Mutating a minibinder against a Flavobacterium phosphopantetheinyl transferase

The target was a 4'-phosphopantetheinyl transferase superfamily protein from Flavobacterium.

Target sequence: MIGNDIVDLALAKKESNWNRQRFLDKVFTPLEQKRIQNSRNPEHIVWQFWTMKESCYKIQNRRSGERIFNPIQYECFQNTVTFEDIVFYTKTQLTSDFIYTIATTSPDDFDCVFHLDNRDNITKIDGFPFWNCYFKNKINPASITHHGRFEKLISLEK

Starting minibinder: MTTATYKDGELEARDGDRVRVFIIKSEEEAQEVMEQAPEIDISFLARLVLSLQEDDVVTSPDY

The predicted pose of the binder on its target:
């Protein structure tokens, strides 16, 4: 299982007043808030944690049909996210322009993630994206994310 | 550009072929989301909904 999420940092700065205590209390655990406050770049940590939580919510929605998104339940620690008894694994790319997270249900799955250039072979089944490898007659889970200037499309082939 | 409509407790946000659905019980909160939607990328609407309501967000990913 895979999920991804991207934040356009310039657009996020325009769209979000993240530095409000009520918002922080609603989205981030006390430990996460301490890391945000102690960071050299609190805004980058905010969106890193946000992309981690969103990426894992996408996996949970696909896996179980879960529609409730309560970000505080997705607890970020190092390169993992914990939701109830489930542990997810994440990798985050930070640039000056965006923060981009990929989440998987197994750390070994990262070696099997591949990037797609376009949507041509992506179809939705019950609202969930899949990548169709017509050459191999195979359907793989896919994940799509878009914010502002950036779009990322991935699939997982095991 | 994000547009949104509200009917029967469901807010449907759309930007081209990207669609995201939110369950919003309050018509007043839904109206606020609809008014702000053109200024916010569809992938960020969950943050707005989180800021406006006490309840958990019930939605779908913007796959």
């Amino acid at each position: 299982m895979i999920g991804n999420d991207i934040v356009d940092l310039a657009l996020a700065k325009k769209e979000s007043n993240w530095n409000r205590q009520r918002f922080l209390d609603k989205v981030f655990t006390p430990l996460e808030q301490k890391r945000i406050q102690n960071s050299r770049n609190p805004e980058h940590i905010v969106w890193q944690f946000w992309t981690m939580k969103e990426s894992c919510y996408k996996i949970q929605n696909r896996r179980s049909g879960e529609r409730i998104f309560n970000p505080i339940q997705y607890e970020c620690f190092q390169n993992t996210v914990t939701f109830e008894d489930i542990v997810f694994y994440t990798k985050t790319q930070l640039t000056s322009d965006f923060i981009y997270t990929i989440a998987t249900t197994s750390p070994d799955d990262f070696d099997c993630v591949f990037h797609l250039d376009n949507r041509d072979n992506i179809t939705k089944i019950d609202g969930f994206p899949f990548w169709n490898c017509y050459f191999k007659n195979k359907i793989n889970p896919a994940s799509i994310t878009h914010h502002g200037r950036f779009e990322k499309l991935i699939s997982l082939e095991k | 550009m994000t547009t949104a409509t509200y009917k029967d407790g469901e807010l449907e946000a759309r930007d081209g072929d990207r669609v995201r659905v939110f369950i919003i019980k309050s018509e007043e909160e839904a109206q606020e989301v609809m008014e702000q939607a053109p200024e916010i990328d569809i992938s960020f609407l969950a943050r707005l909904v989180l800021s406006l309501q006490e309840d958990d967000v019930v939605t779908s990913p913007d796959y």

Every structure and outcome described here came from computation rather than measurement.

Once Arg47Val was introduced, the design became a far tighter predicted binder. In the binder's second helix, both side chains lay against target Phe23, Trp47 and Trp50, and with valine, binder Ala46 also reached Trp50. This aromatic patch probably suited a nonpolar group better than a charge that is costly to bury. The variant became the parent, the design on which further mutations were made.

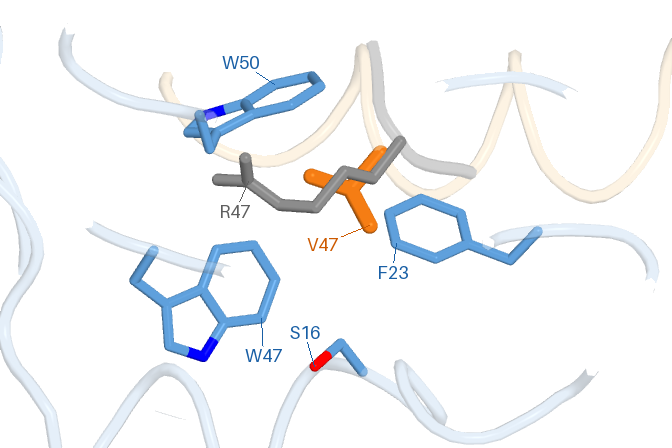
Arg47Val, with the old side chain gray, the new one orange, and target Ser16, Phe23, Trp47 and Trp50 blue. Only one of the repeated predictions is pictured each time, with dashes for its possible hydrogen bonds; a bond that most other predictions lack is treated as absent in the text.

Introduced into the parent, Glu39Arg produced a gain in predicted binding and was kept. This first-helix position only grazed target Glu15 before and after, while binder Leu50 gained contact with target Phe69. Replacing a negative charge with a positive one near Glu15 may have helped, since charges interact without touching.

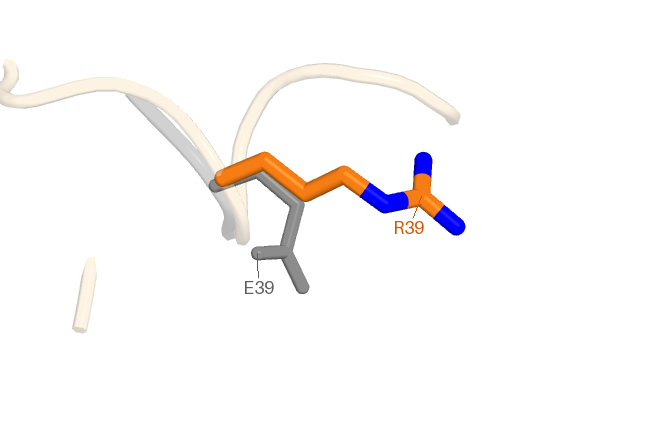
Glu39Arg, with no target residue close enough to be drawn.

Ser43Glu greatly weakened predicted affinity. The second-helix serine had hydrogen-bonded to the backbone of target His146, whereas glutamate merely rested against that residue. Binder Arg18 also lost its packing on His146 and its bond to that backbone, suggesting that the longer side chain crowded the site.

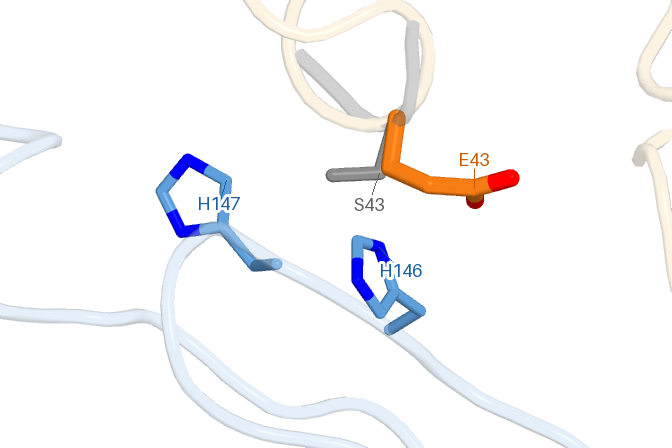
Ser43Glu beside target His146 and His147.

With Gln53Leu in place, the binder was predicted to be far weaker. The loop glutamine had hydrogen-bonded to target Lys26 through its own backbone. The variant could not be placed reliably on the target, so its contacts offered no explanation.

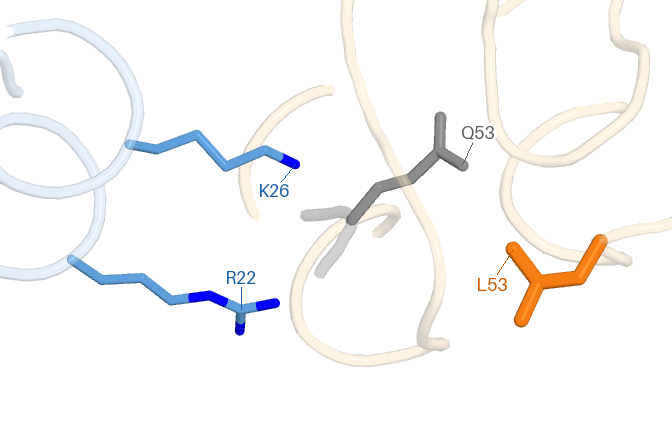
Gln53Leu laid onto the parent's pose, near target Arg22 and Lys26.

At the same position, Gln53Val produced essentially no change in predicted binding, and the parent stayed. The backbone bond to target Lys26 survived. Binder Ile40 and Leu50 gained contacts with target Glu15 and Val27, respectively, perhaps offsetting losses that included the salt bridge from binder Arg20 to target Glu54. Losing glutamine therefore seemed insufficient to explain the leucine result.

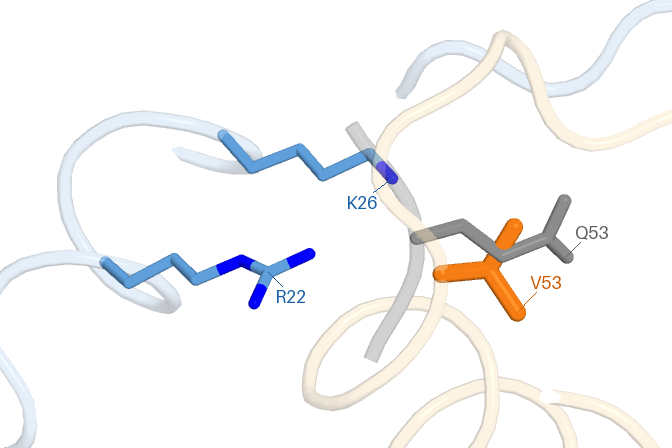
Gln53Val near target Arg22 and Lys26.

Phe44Trp sharply lowered modelled affinity. From the second helix, phenylalanine had nestled among target Val7, Ala12, Glu15, Trp47 and His147. Tryptophan kept these neighbors and added Ser16, but binder Val47 parted from target Trp47, and binder Leu50 from target Phe69. The larger ring may have disturbed the seating of the helix.

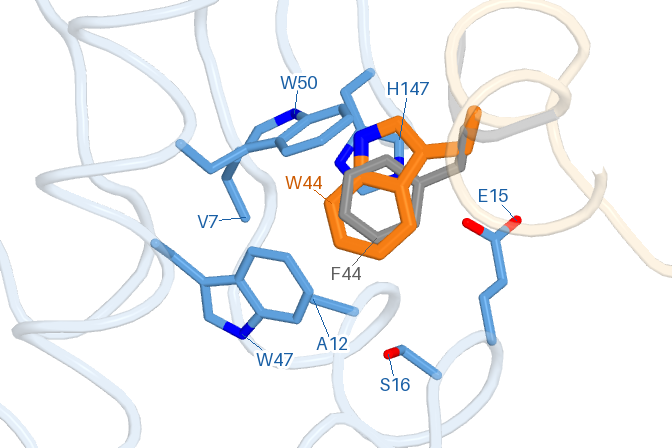
Phe44Trp among target Val7, Ala12, Glu15, Ser16, Trp47 and His147.

Once Phe44Asn was introduced, the design became a much weaker predicted binder. Asparagine formed a hydrogen bond to target Glu15 but gave up all the packing of the ring. A small polar group apparently could not make up for leaving this largely nonpolar pocket unfilled.

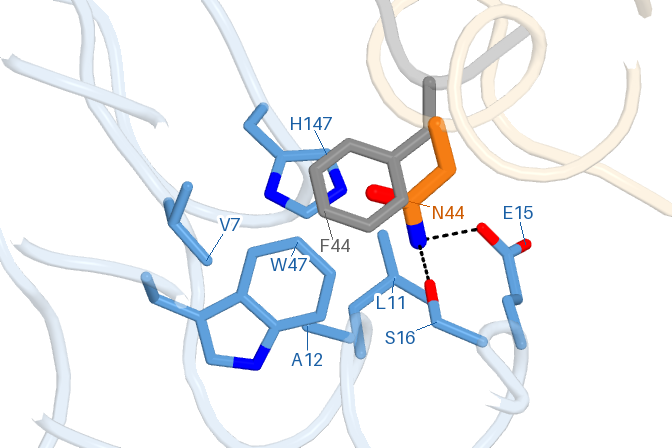
Phe44Asn with target Val7, Ala12, Glu15, Trp47 and His147.

Placed in the parent, Ala46Pro produced a loss in computed binding. Proline touched target Trp50 as alanine had, but the salt bridge between binder Arg20 and target Glu54 disappeared, as did binder Leu50's contact with target Phe69. Proline restricts the backbone and lacks an amide hydrogen, so it may have distorted the second helix.

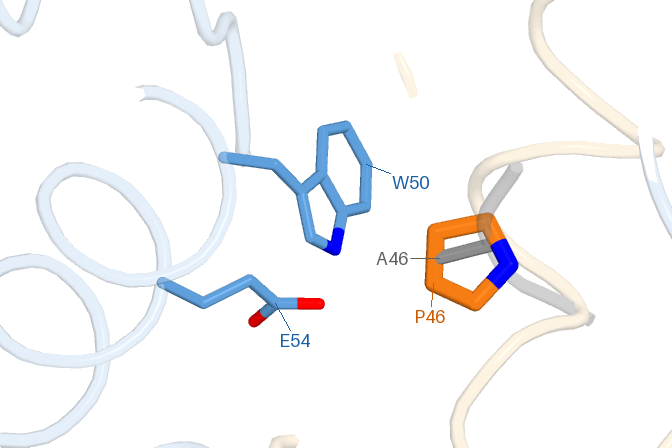
Ala46Pro beside target Trp50 and Glu54.

Tyr63Thr weakened predicted affinity. The binder's terminal tyrosine had lain against target Lys58, Phe128 and Pro129 and hydrogen-bonded to Asn61 and the Lys58 backbone. Threonine retained only the bond from its own backbone to target Lys124, presumably being too short to replace either the ring or its distant hydroxyl.

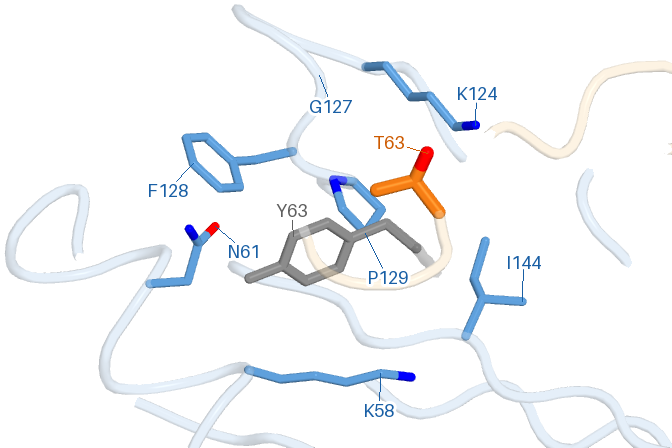
Tyr63Thr with target Lys58, Asn61, Lys124, Phe128 and Pro129.

With Val47Met, the binder was predicted to be neither tighter nor weaker, and valine was retained. Methionine met the same target residues, Phe23, Trp47 and Trp50, while binder Ala46 shifted from target Trp50 to Phe69 and some contacts with target Lys26 lapsed. The patch seemed to accept nonpolar side chains of different shapes.

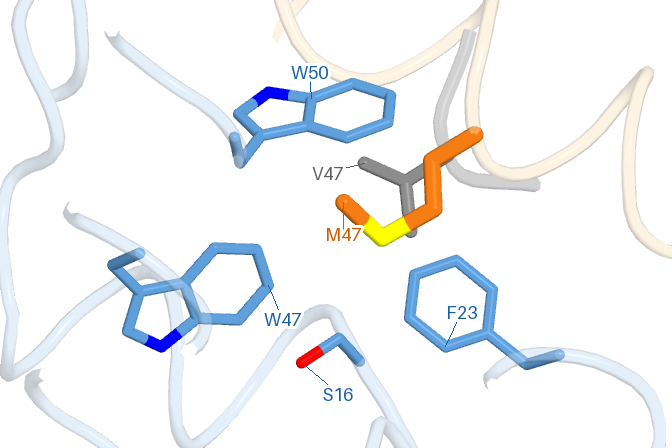
Val47Met against target Phe23, Trp47 and Trp50.

Introduced together, Asp41Arg + Phe44His produced a large loss in predicted binding. In the loop before the second helix, arginine gave up aspartate's contact with target Leu11 and its hydrogen bond to the Gly148 backbone. Histidine kept most of phenylalanine's neighbors and bonded to target Ser16, but put a more polar ring in the pocket. Either mutation, or both, could have been responsible.

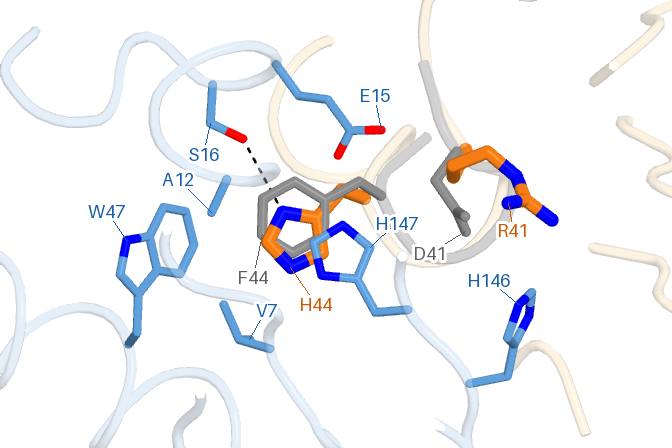
Asp41Arg + Phe44His with target Ala12, Glu15, Ser16, Trp47 and His147.

Val57Asp greatly reduced expected affinity. The loop valine had formed a backbone-to-backbone hydrogen bond with target Phe69, whereas aspartate found no lasting contact. Its binder neighbors Asp56 and Val58 also let go of target Ile68 and Arg67, respectively. Another negative charge in an already acidic loop may have changed the path of the backbone.

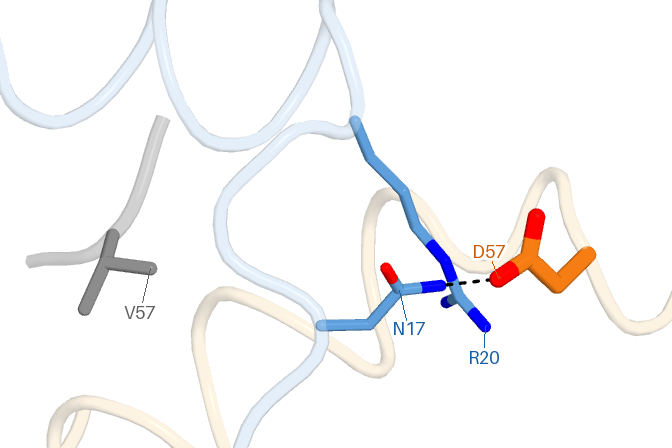
Val57Asp, with the parent laid onto the new pose, near target Asn17 and Arg20.

Once Phe44Met + Thr59Ile was introduced, the design became a tighter predicted binder and the new parent. Methionine, flexible and nonpolar, kept the pocket contacts except target Val7. In the binder's tail, isoleucine lay against target Arg67, replacing threonine's backbone bonds to it and contact with target Tyr57. Binder Leu50 gained target Phe23 and Val27 while losing Phe69, and binder Ser43 lost its bond to target His146. Better nonpolar packing may have outweighed the lost bonds, though neither mutation could be credited alone.

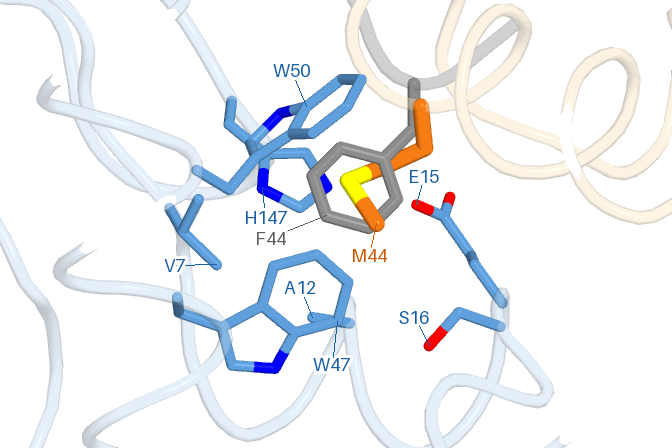
Phe44Met among target Val7, Ala12, Glu15, Trp47 and His147.

In this parent, Val58Glu produced a large loss in modelled binding. Binder Val58 had taken over the loop's backbone pairing with target Phe69 and also leaned on that residue. Glutamate lost both interactions and touched target Ile68 instead, while the binder's backbone bonds to target Lys26 changed partners. A charged group probably fitted poorly on this nonpolar surface.

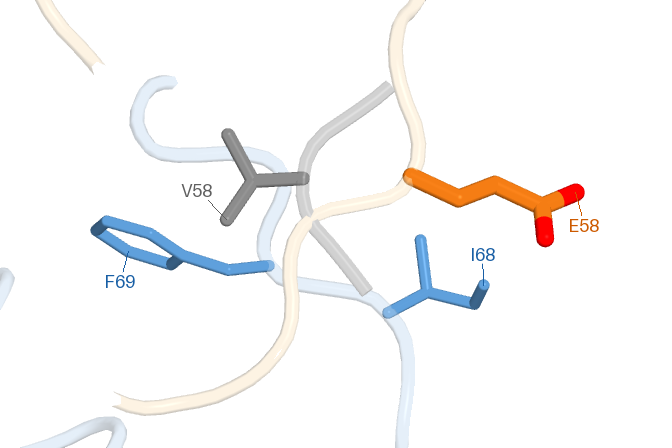
Val58Glu beside target Ile68 and Phe69.

Val58Asn weakened predicted affinity by a wide margin. Like glutamate, asparagine exchanged target Phe69 for Ile68 and rearranged the bonds to target Lys26. Because asparagine is neutral, charge alone could not explain both results, and the likelier cause was the loss of valine's nonpolar, branched side chain.

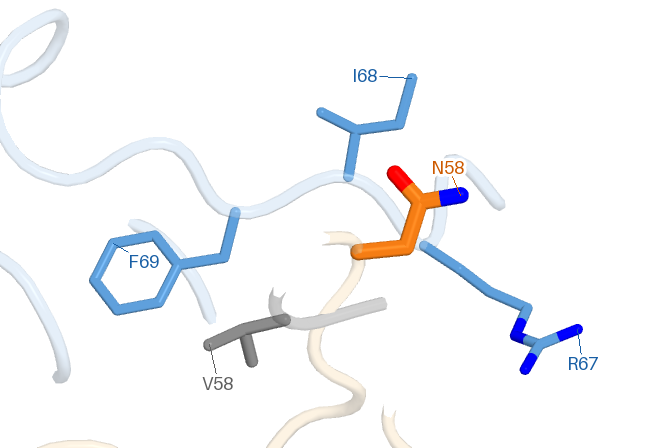
Val58Asn beside target Arg67, Ile68 and Phe69.

With Ile40Val + Ile59Val, the design became a weaker predicted binder. Each loop residue was shortened by a carbon, yet Val40 still touched target Glu15, and Val59 kept target Arg67, adding a backbone bond to it and contact with Ile68. Binder Glu10 gained a salt bridge to Arg67, while binder Leu50 lost its backbone bond to target Lys26. These contacts did not clearly explain the decline or single out either mutation.

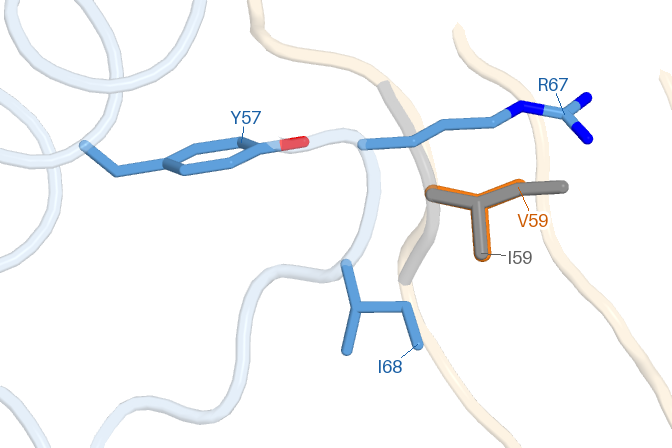
Ile59Val with target Tyr57, Arg67 and Ile68.

Introduced into the parent, Ile40Glu produced a large loss in predicted binding. The loop isoleucine had rested against target Glu15, and the variant yielded no dependable bound arrangement. Repulsion between the glutamates was plausible, but there were no reliable contacts to confirm it.

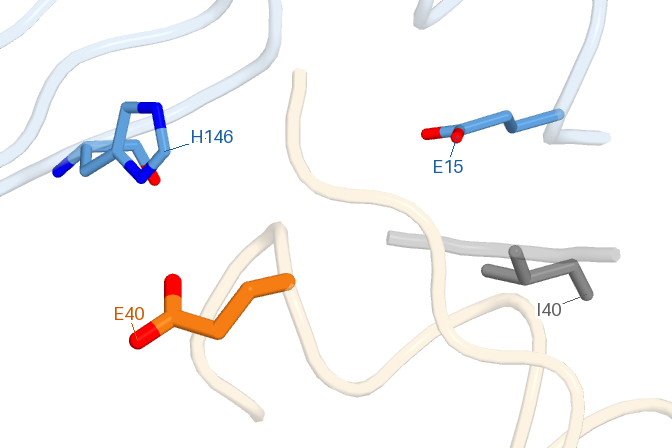
Ile40Glu laid onto the parent's pose, near target Glu15 and His146.

The best design overall carried Glu39Arg + Phe44Met + Arg47Val + Thr59Ile. It was predicted to bind far better than the start, with a confidently modelled interface.

Final sequence: MTTATYKDGELEARDGDRVRVFIIKSEEEAQEVMEQAPRIDISMLAVLVLSLQEDDVVISPDY

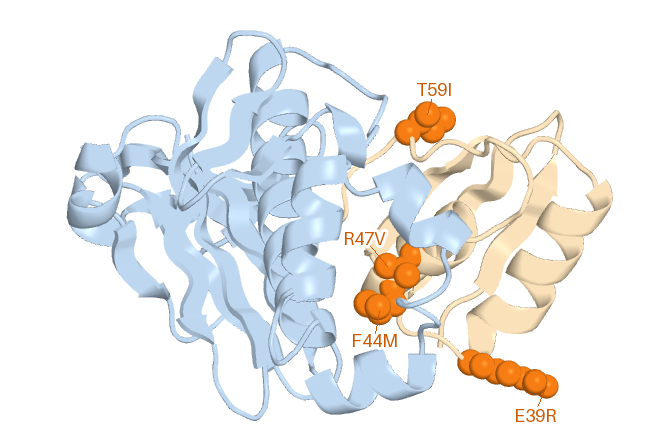
The final complex, with the target pale blue, the binder pale orange and the side chains that differ from the start as orange spheres.

The predictions favored a nonpolar face on the binder's second helix: valine or methionine at position 47 against target Phe23, Trp47 and Trp50, with binder Leu50 alongside, and phenylalanine or methionine at 44 between target Ala12 and His147. In the binder's tail, they favored valine at 58 against target Phe69, valine over aspartate at 57, and tyrosine at 63 against target Lys58, Phe128 and Pro129. Isoleucine at 59 was supported only together with methionine at 44. Near target Glu15, they preferred arginine at binder position 39 and isoleucine at 40 to glutamate at either. The other binder residues to avoid, by the same predictions, were glutamate at 43, tryptophan or asparagine at 44, proline at 46, arginine at 47, leucine at 53, polar side chains at 58 and a short one at 63.